The target is a bacterial thioredoxin-dependent peroxiredoxin.

Target sequence: MLKPGDPAPDFELPNADFEVTRLADFTGEKNLVLYFYPKDDTPGCTIEALEFSDLLDEFEKLDTDIVGVSRDNCLSHGNFRDKHGLTIRLVSDIDGTLCEDYFVWREKEAHGEKRMGILRSTFIIDKAGKIAHAIYDVKPK

Starting antibody Fv, numbered sequentially along each chain: VH: EVQLVESGGGLVQPGGSLRLSCAASGFTDKSGGMHWVRQAPGKGLEWVGAILISVDESNYADSVKGRFTISADTSKNTAYLQMNSLRAEDTAVYYCARRDWYPRGEEEYYWGQGTLVTVSS VL: DIQMTQSPSSLSASVGDRVTITCRASQVIYKKLAWYQQKPGKAPKLLIYAASRLQSGVPSRFSGSGSGTDFTLTISSLQPEDFATYYCQQLRLGRGTFGQGTKVEIK

Modelled complex:
């Protein structure tokens, strides 16, 4: 489990535009909201993405950028973003390494079955690349 | 010295197949994007498709989707363009191009010198 | 499916002239746009990336502007070596659609 003061685990992941997004894109310049969600274009994930998109201008006033992470591929992220007019950046953790490094790849229970999945979580990473806040098991509202 | 070298071009009959290679040298970063771009004689540039080398995810122009497949071998820093069901309008010089991203929004673009594909009976 | 409409298709200008070339995207591409110069028999050369960022080694007379759907490449004082064809390329969604090209001829 990540705690405030821990170094943020590094990443180098593709985004919806077939570009590479790195933690180093933000370090020394911006704070980062890095949030993990289970799957593109589901009701809860859509609500969360829209709320972050609606607030993006307010975050920019605080020198803060927003990146969403799921295991969906780049084409799925592109469709999700365009379908809902999202303004935030989405990155693809296809092999699940970032989810594991942030301790959000967890056994979950749904309909009496246990399956591995992304525990919805939100992290604030400061300009020094350190975890400022770690919020596990976030509810979509 | 960063270099891209295309190979595999040649003459092929309509309906035939051809595989192009794009070998990259001088790169230390294996996460870049490889693009295929073609130019028919006397015509403009036409994007064919792209692959992110490290994750084997690709996208294609509508004109080639279903006929062309892009793949990559990250251990060899090489991308491939498999062209099937070739048509006369596929005749072009085929370029590969590599697009790399660096922190703070910096980018580098590298182009090969091209390989000619001629589709003719 | 993003279309790029580039204009004009050709132009003639004198050394020292200010030249502008425009591209319009059929949908918003933010700043995901590159400008290239191509001379006959050669691979394209990148001039501008991210709509307005000048590539290293490219003369400062080249500049790019725009965001969203409307983009402009400007050559502030045309030089004899700027005779070439220019292309814009959108780079959103893992695609790389080109404009039709603009041929710049020196009078």
């Amino acid at each position: 489990m990540l705690k405030p003061g821990d170094p943020a685990p590094d990443f180098e992941l593709p985004n919806a535009d077939f570009e590479v997004t790195r933690l180093a894109d933000f370090t020394g310049e911006k704070n980062l909201v890095l949030y993990f969600y289970p799957k593109d274009d589901t009701p809860g994930c859509t609500i969360e993405a829209l709320e972050f998109s609606d607030l993006l201008d307010e975050f920019e006033k605080l020198d803060t950028d927003i990146v969403g992470v799921s295991r969906d591929n780049c084409l799925s992220h592109g469709n999700f973003r365009d379908k809902h007019g999202l303004t935030i950046r989405l990155v693809s953790d296809i092999d699940g390494t970032l989810c594991e490094d942030y301790f959000v790849w967890r056994e979950k229970e749904a309909h009496g079955e246990k399956r591995m999945g992304i525990l919805r979580s939100t992290f604030i990473i400061d300009k020094a690349g350190k975890i400022a806040h770690a919020i596990y098991d976030v509810k979509p509202k | 010295e960063v270099q891209l070298v295309e190979s595999g071009g040649g003459l092929v009959q309509p309906g035939g197949s051809l595989r192009l290679s794009c070998a990259a040298s001088g790169f230390t970063d294996k996460s870049g994007g490889m693009h295929w771009v073609r130019q028919a004689p006397g015509k403009g540039l036409e994007w064919v498709g792209a692959i992110l080398i490290s994750v084997d995810e690709s996208n294609y122009a509508d004109s080639v989707k279903g006929r062309f497949t892009i793949s990559a071998d990250t251990s060899k820093n090489t991308a491939y363009l498999q062209m099937n069901s070739l048509r006369a309008e596929d005749t072009a010089v085929y370029y590969c191009a590599r697009r790399d991203w660096y922190p703070r929004g910096e980018e580098e673009y590298y182009w090969g010198q091209g390989t000619l594909v001629t589709v003719s009976s | 499916d993003i279309q790029m409409t580039q204009s004009p298709s050709s132009l003639s200008a004198s050394v020292g002239d200010r030249v502008t070339i425009t591209c319009r995207a059929s949908q918003v591409i933010y700043k995901k746009l590159a400008w290239y110069q191509q001379k006959p028999g050669k691979a394209p050369k990148l001039l501008i990336y991210a709509a307005s960022r000048l590539q290293s080694g490219v003369p400062s007379r080249f500049s790019g502007s725009g965001s969203g759907t409307d983009f402009t490449l400007t050559i502030s004082s045309l030089q004899p070596e700027d005779f070439a064809t220019y292309y814009c390329q959108q780079l959103r969604l893992g695609r790389g659609t080109f404009g039709q090209g603009t041929k710049v001829e020196i009078k």

Every structure and binding outcome here comes from computation rather than measurement.

## Round 1: heavy-chain 58 and 104

The mutations are heavy-chain S58→T + R104→H. S58 grazes target F18 and L75, while R104, in CDR-H3, forms a salt bridge with target E29 and a hydrogen bond to the T27 backbone. Compared with the starting design, the variant shows a predicted loss of affinity and is dropped.

T58 remains peripheral, and H104 makes no lasting contact. Histidine is shorter and mostly uncharged, which may explain the loss, although the mutations are not separated.

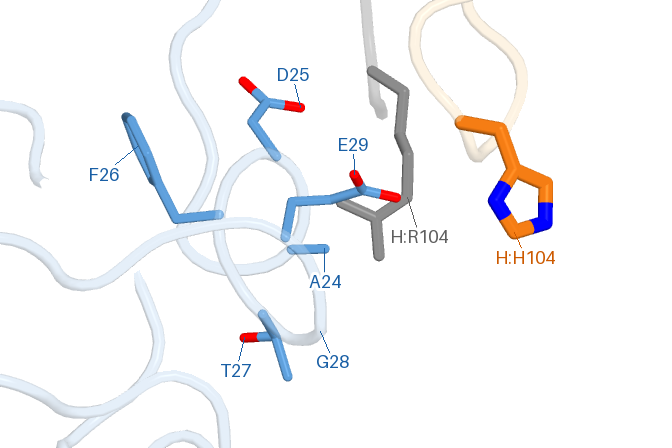
Heavy-chain R104→H near target T27 and E29, with the old side chain gray, the new one orange and target residues blue. The close-ups each come from a single predicted structure, whose polar contacts are dashed; the text counts only contacts that most of the models share.

## Round 2: heavy-chain 31 and 102

Heavy-chain S31→I + Y102→I replaces a serine hydrogen-bonded to target E12 and a tyrosine that brushes target R22 and D25. The predicted outcome is a much looser binder, and both are discarded.

The model cannot place this variant reliably. Isoleucine has no hydroxyl to offer these charged residues, but neither mutation can be singled out.

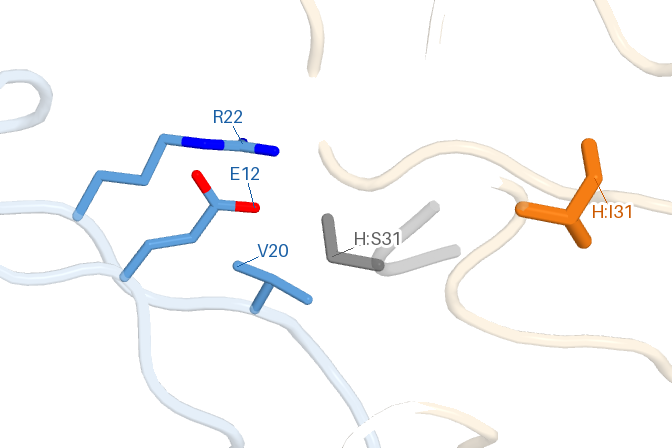
Heavy-chain S31→I, overlaid on the earlier pose, near target E12, V20 and R22.

## Round 3: heavy-chain 104

Heavy-chain R104→K alone alters the residue that holds target T27 and E29. Probably, by prediction, it leaves the antibody binding less tightly, so the starting design stays.

K104 lies against E29 without the salt bridge or the hydrogen bond to T27. Positive charge alone seems insufficient here, perhaps because arginine's broad guanidinium group engages both partners more easily.

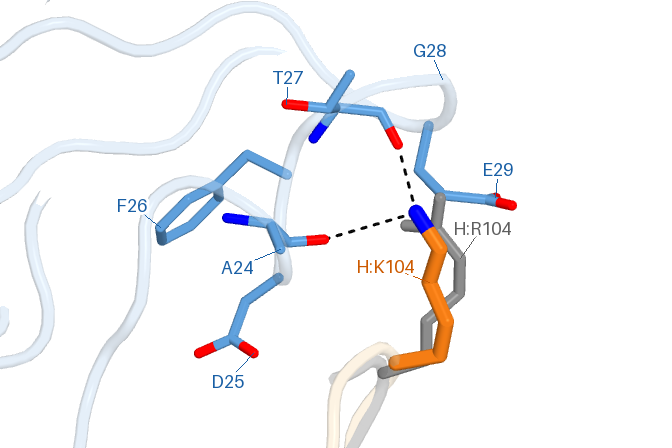
Heavy-chain R104→K beside target T27 and E29.

## Round 4: heavy-chain 102 and 103

In heavy-chain Y102→D + P103→W, the tyrosine skims target R22 and D25, and the proline rests against target A24. The pair is computed to make a far worse binder and is rejected.

No dependable pose emerges. Aspartate might repel D25, or tryptophan might crowd the helix at A24, but both explanations are conjecture.

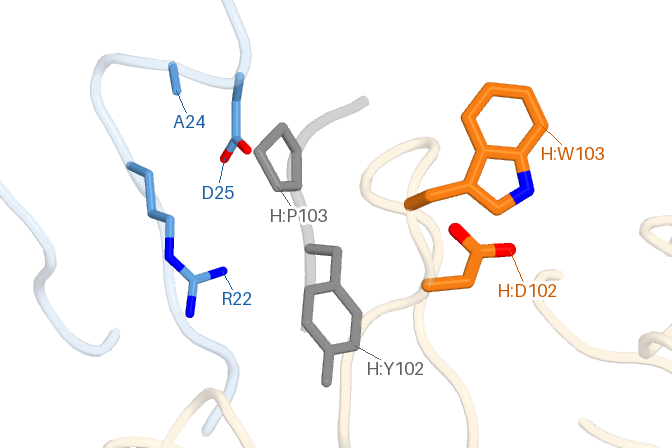
Heavy-chain Y102→D + P103→W, overlaid on the earlier pose, near target R22, A24 and D25.

## Round 5: heavy-chain 29 and 104

The mutations are heavy-chain D29→R + R104→K. D29 pairs with target R22 but sits near the like-charged E12, and R104 holds target T27 and E29. With both changes, the complex is expected to form less readily, and the starting design stands.

R29 trades the salt bridge for likely repulsion from R22, and heavy-chain S31 loses its bond to E12. K104 hydrogen-bonds to the target backbone at A24 and T27 but has no salt bridge. Since R104→K already fares worse alone, the cost of D29→R is uncertain.

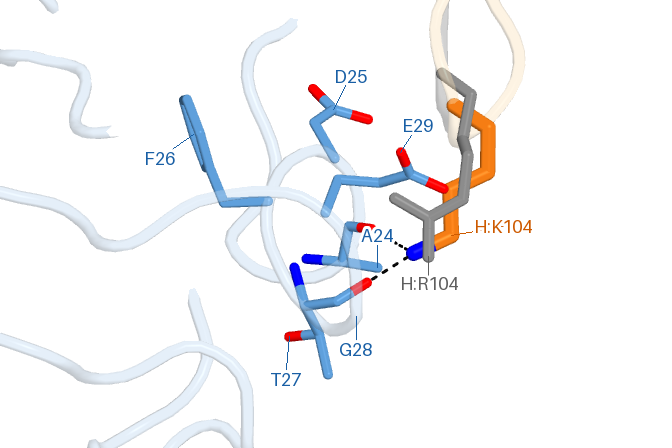
Heavy-chain R104→K near target A24, T27 and E29.

## Round 6: heavy-chain 101 and 104

Heavy-chain W101→F + R104→K changes the same arginine and a tryptophan that covers target F18, E19 and V20 while bonding to R22 through its backbone. The pair would seem to leave predicted affinity higher, and it becomes the best design so far.

F101 keeps E19, V20 and the backbone bond. K104 hydrogen-bonds with target A24, D25 and T27, and heavy-chain P103 now meets R22. Only W101→F separates this variant from round 3, so it earns the credit. The smaller ring plausibly lets CDR-H3 settle closer to the target.

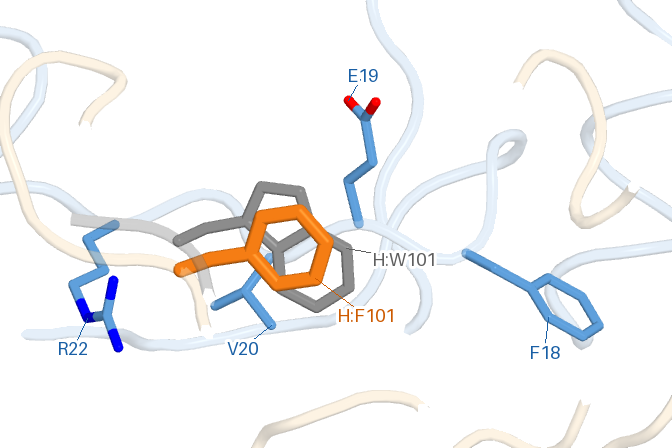
Heavy-chain W101→F against target F18, E19, V20 and R22.

## Round 7: light-chain 93

Light-chain L93→N replaces a CDR-L3 leucine that leans on target G78 and D82, with a backbone hydrogen bond to D17. Against the best design so far, the variant shows a predicted gain in affinity and is carried forward.

N93 keeps the backbone bond and adds hydrogen bonds to target R81 and D82, while light-chain K32 regains a salt bridge with D17. An amide both donates and accepts hydrogen bonds, which probably suits this charged helix face better than a hydrocarbon does.

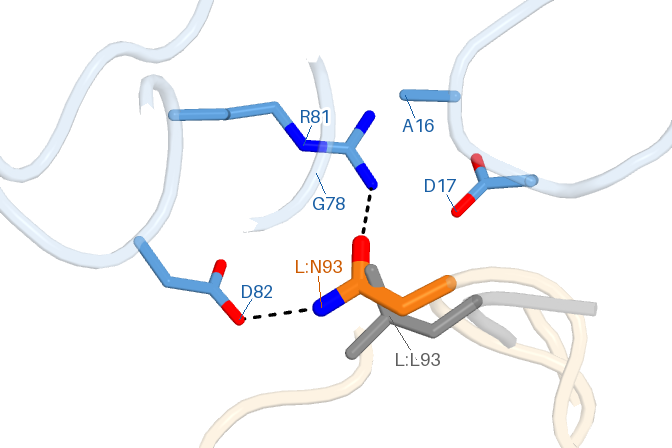
Light-chain L93→N among target D17, G78, R81 and D82.

## Round 8: heavy-chain 101 and light-chain 91

Heavy-chain F101→N + light-chain L91→K replaces the ring over target E19 and V20 and a leucine at the fringe of target D17. The binder is predicted to be looser, and neither mutation is kept.

K91 stays marginal, while N101 only grazes R22, giving up both the packing and the backbone bond. Loss of the ring is the likelier cause, though it is not tested alone.

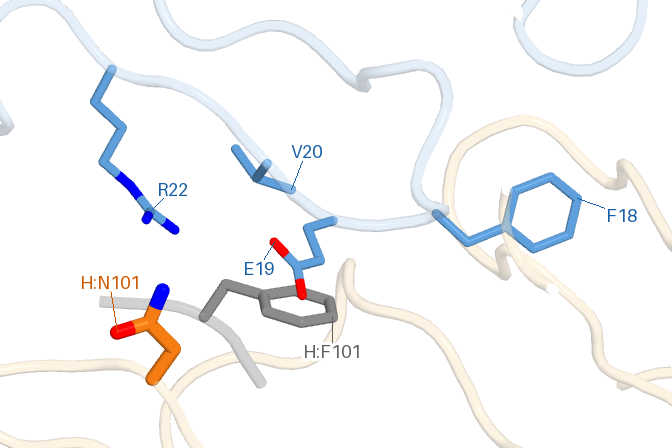
Heavy-chain F101→N near target E19, V20 and R22.

## Round 9: heavy-chain 58 and 103

The mutations are heavy-chain S58→L + P103→M. The serine is only just in reach of target F18 and L75, and the proline nestles against target R22 and A24. The modelled antibody probably binds much less tightly, so the round 7 design stays.

L58 gains nothing, M103 merely brushes target D25, and heavy-chain F101 loses its backbone bond to R22. Methionine may unsettle the loop, but L58 could share the blame.

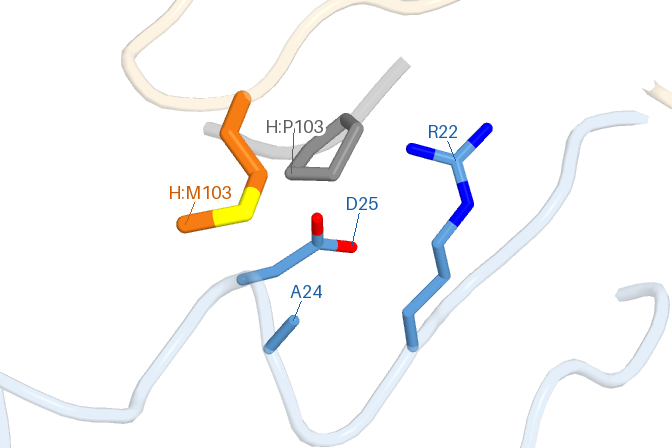
Heavy-chain P103→M near target R22, A24 and D25.

## Round 10: heavy-chain 57 and light-chain 94

Heavy-chain E57→M + light-chain G94→W changes two hydrogen-bonding residues. E57 lies against target F18 and bonds to N73 and the backbone of C74 and L75, while G94 pairs backbone to backbone with target D17. The prediction is a far worse binder, and the pair is set aside.

The complex cannot be modelled with confidence. Methionine lacks the carboxylate that suits backbone amides at the start of a helix, and tryptophan may not fit where glycine does. Either could be responsible.

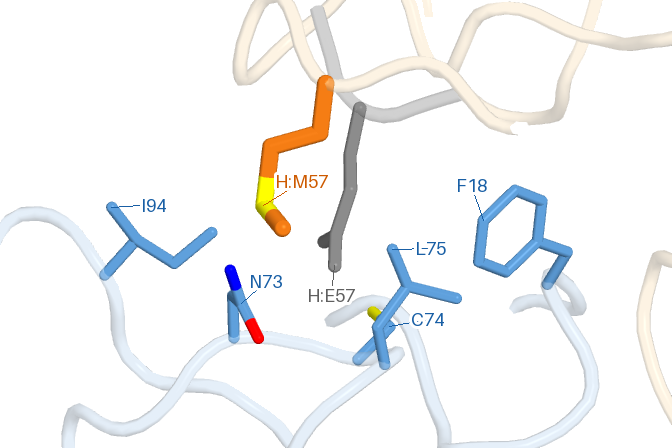
Heavy-chain E57→M, overlaid on the earlier pose, near target F18, N73, C74 and L75.

## Round 11: light-chain 30 and 94

Light-chain Y30→R + G94→S alters a tyrosine in faint contact with target L86 and T87, and the glycine bonded to target D17. With these mutations, the complex is expected to form far less readily, and both are dropped.

R30 makes salt bridges with target D57 and E60, yet S94 touches F18 and loses the bond to D17. Position 94 may need glycine's backbone freedom, or R30 may pull the antibody askew. New salt bridges do not guarantee a better prediction.

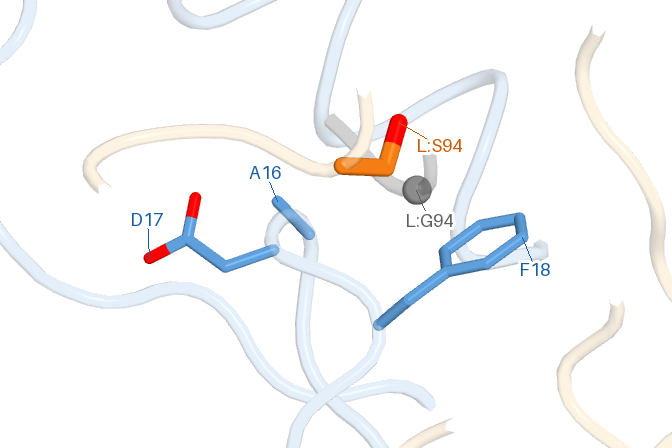
Light-chain G94→S near target D17 and F18.

## Round 12: heavy-chain 33 and 103

In heavy-chain G33→V + P103→E, the glycine has no stable contact and the proline touches target R22 and A24. Predicted affinity appears higher, making this the best design so far.

V33 reaches target F18, E103 keeps the contact with A24, and heavy-chain L52 gains target C74. Valine plausibly fills a gap beside the aromatic ring, though its share of the gain is unknown. Proline is evidently not essential at 103.

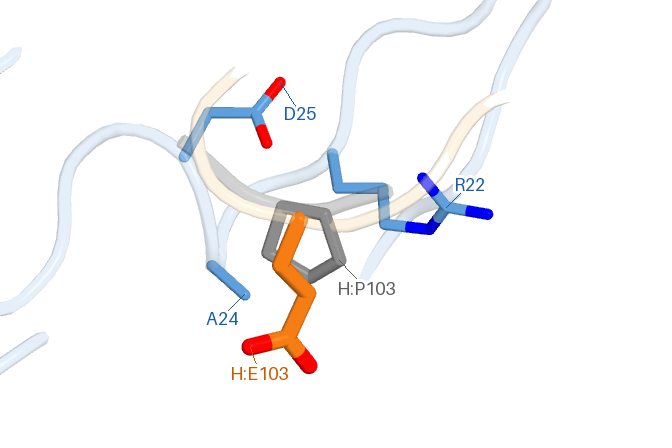
Heavy-chain P103→E beside target R22 and A24.

## Round 13: heavy-chain 55 and light-chain 30

The mutations are heavy-chain V55→T + light-chain Y30→D. The valine sits against target I94, and the tyrosine skims target T87. Relative to the best design so far, the variant shows a computed gain in affinity, and both are kept.

T55, similar to valine in shape, touches target P14 as well as I94, and D30 has no persistent contact. Heavy-chain F101 gains target F18, while heavy-chain N59 loses F18 and L75. These mixed shifts do not clearly explain the gain.

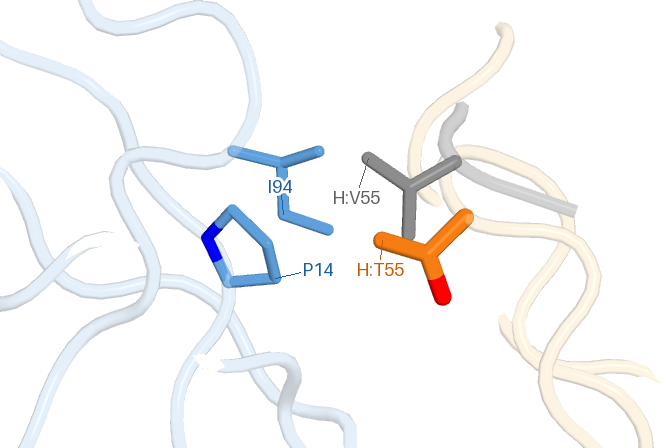
Heavy-chain V55→T against target P14 and I94.

## Round 14: heavy-chain 33 and light-chain 31

Heavy-chain V33→T + light-chain K31→D changes the valine against target F18 and a lysine with no regular target contact. The predicted binder is about on par with the best design so far, which is retained.

T33 still touches F18 and adds a hydrogen bond to its backbone, while D31 stays clear of the target. Heavy-chain F101 loses F18, which may offset the new bond.

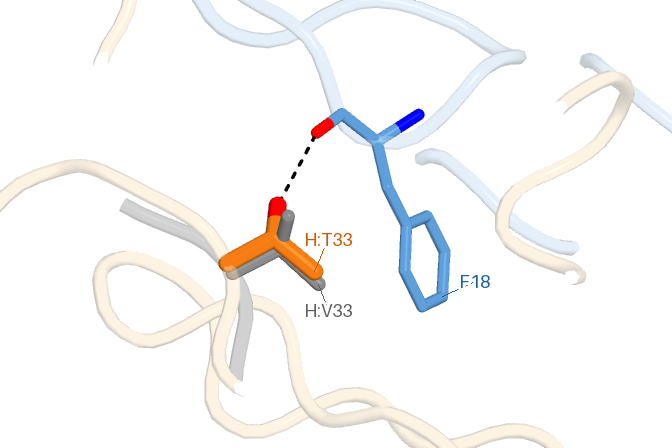
Heavy-chain V33→T beside target F18.

## What the target asks of a binder

The best design overall comes from round 13 and is predicted to bind far better than the start, with a confidently modelled interface. It carries heavy-chain G33→V + V55→T + W101→F + P103→E + R104→K and light-chain Y30→D + L93→N.

Final sequence: VH: EVQLVESGGGLVQPGGSLRLSCAASGFTDKSGVMHWVRQAPGKGLEWVGAILISTDESNYADSVKGRFTISADTSKNTAYLQMNSLRAEDTAVYYCARRDFYEKGEEEYYWGQGTLVTVSS VL: DIQMTQSPSSLSASVGDRVTITCRASQVIDKKLAWYQQKPGKAPKLLIYAASRLQSGVPSRFSGSGSGTDFTLTISSLQPEDFATYYCQQLRNGRGTFGQGTKVEIK

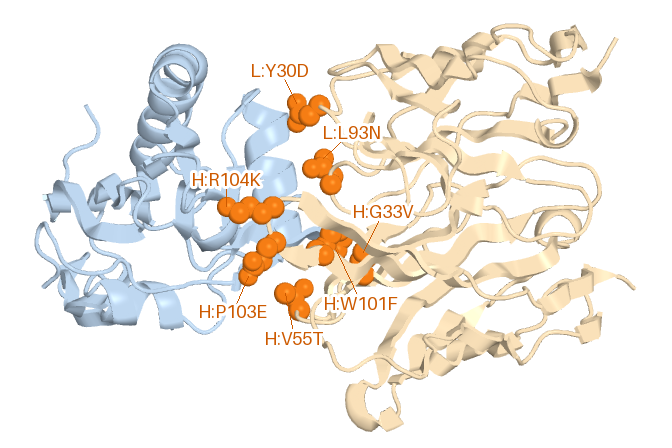
The final complex, with the target pale blue, the antibody pale orange and side chains that differ from the start as orange spheres.

The predictions favor enclosing target F18 with a small branched residue at heavy-chain 33, leucine at 52 and phenylalanine at 101, whose ring also covers target E19 and V20. Heavy-chain T55 suits target P14 and I94, and heavy-chain E57 caps the target backbone at C74 and L75.

Around this core they favor matched polar groups. Heavy-chain R99 and light-chain K32 pair with target E19, and light-chain R92 and N93 engage the helix at D82. Light-chain G94 holds target D17 through its backbone. A long basic residue at heavy-chain 104 serves target T27 and E29, with lysine succeeding only in designs that have F101.

They suggest avoiding loss of the ring at heavy-chain 101 or the carboxylate at 57, large hydrophobic residues at heavy-chain 103, isoleucine or aspartate at heavy-chain 102, and any side chain at light-chain 94. Each of these cautions comes from paired mutations and remains tentative.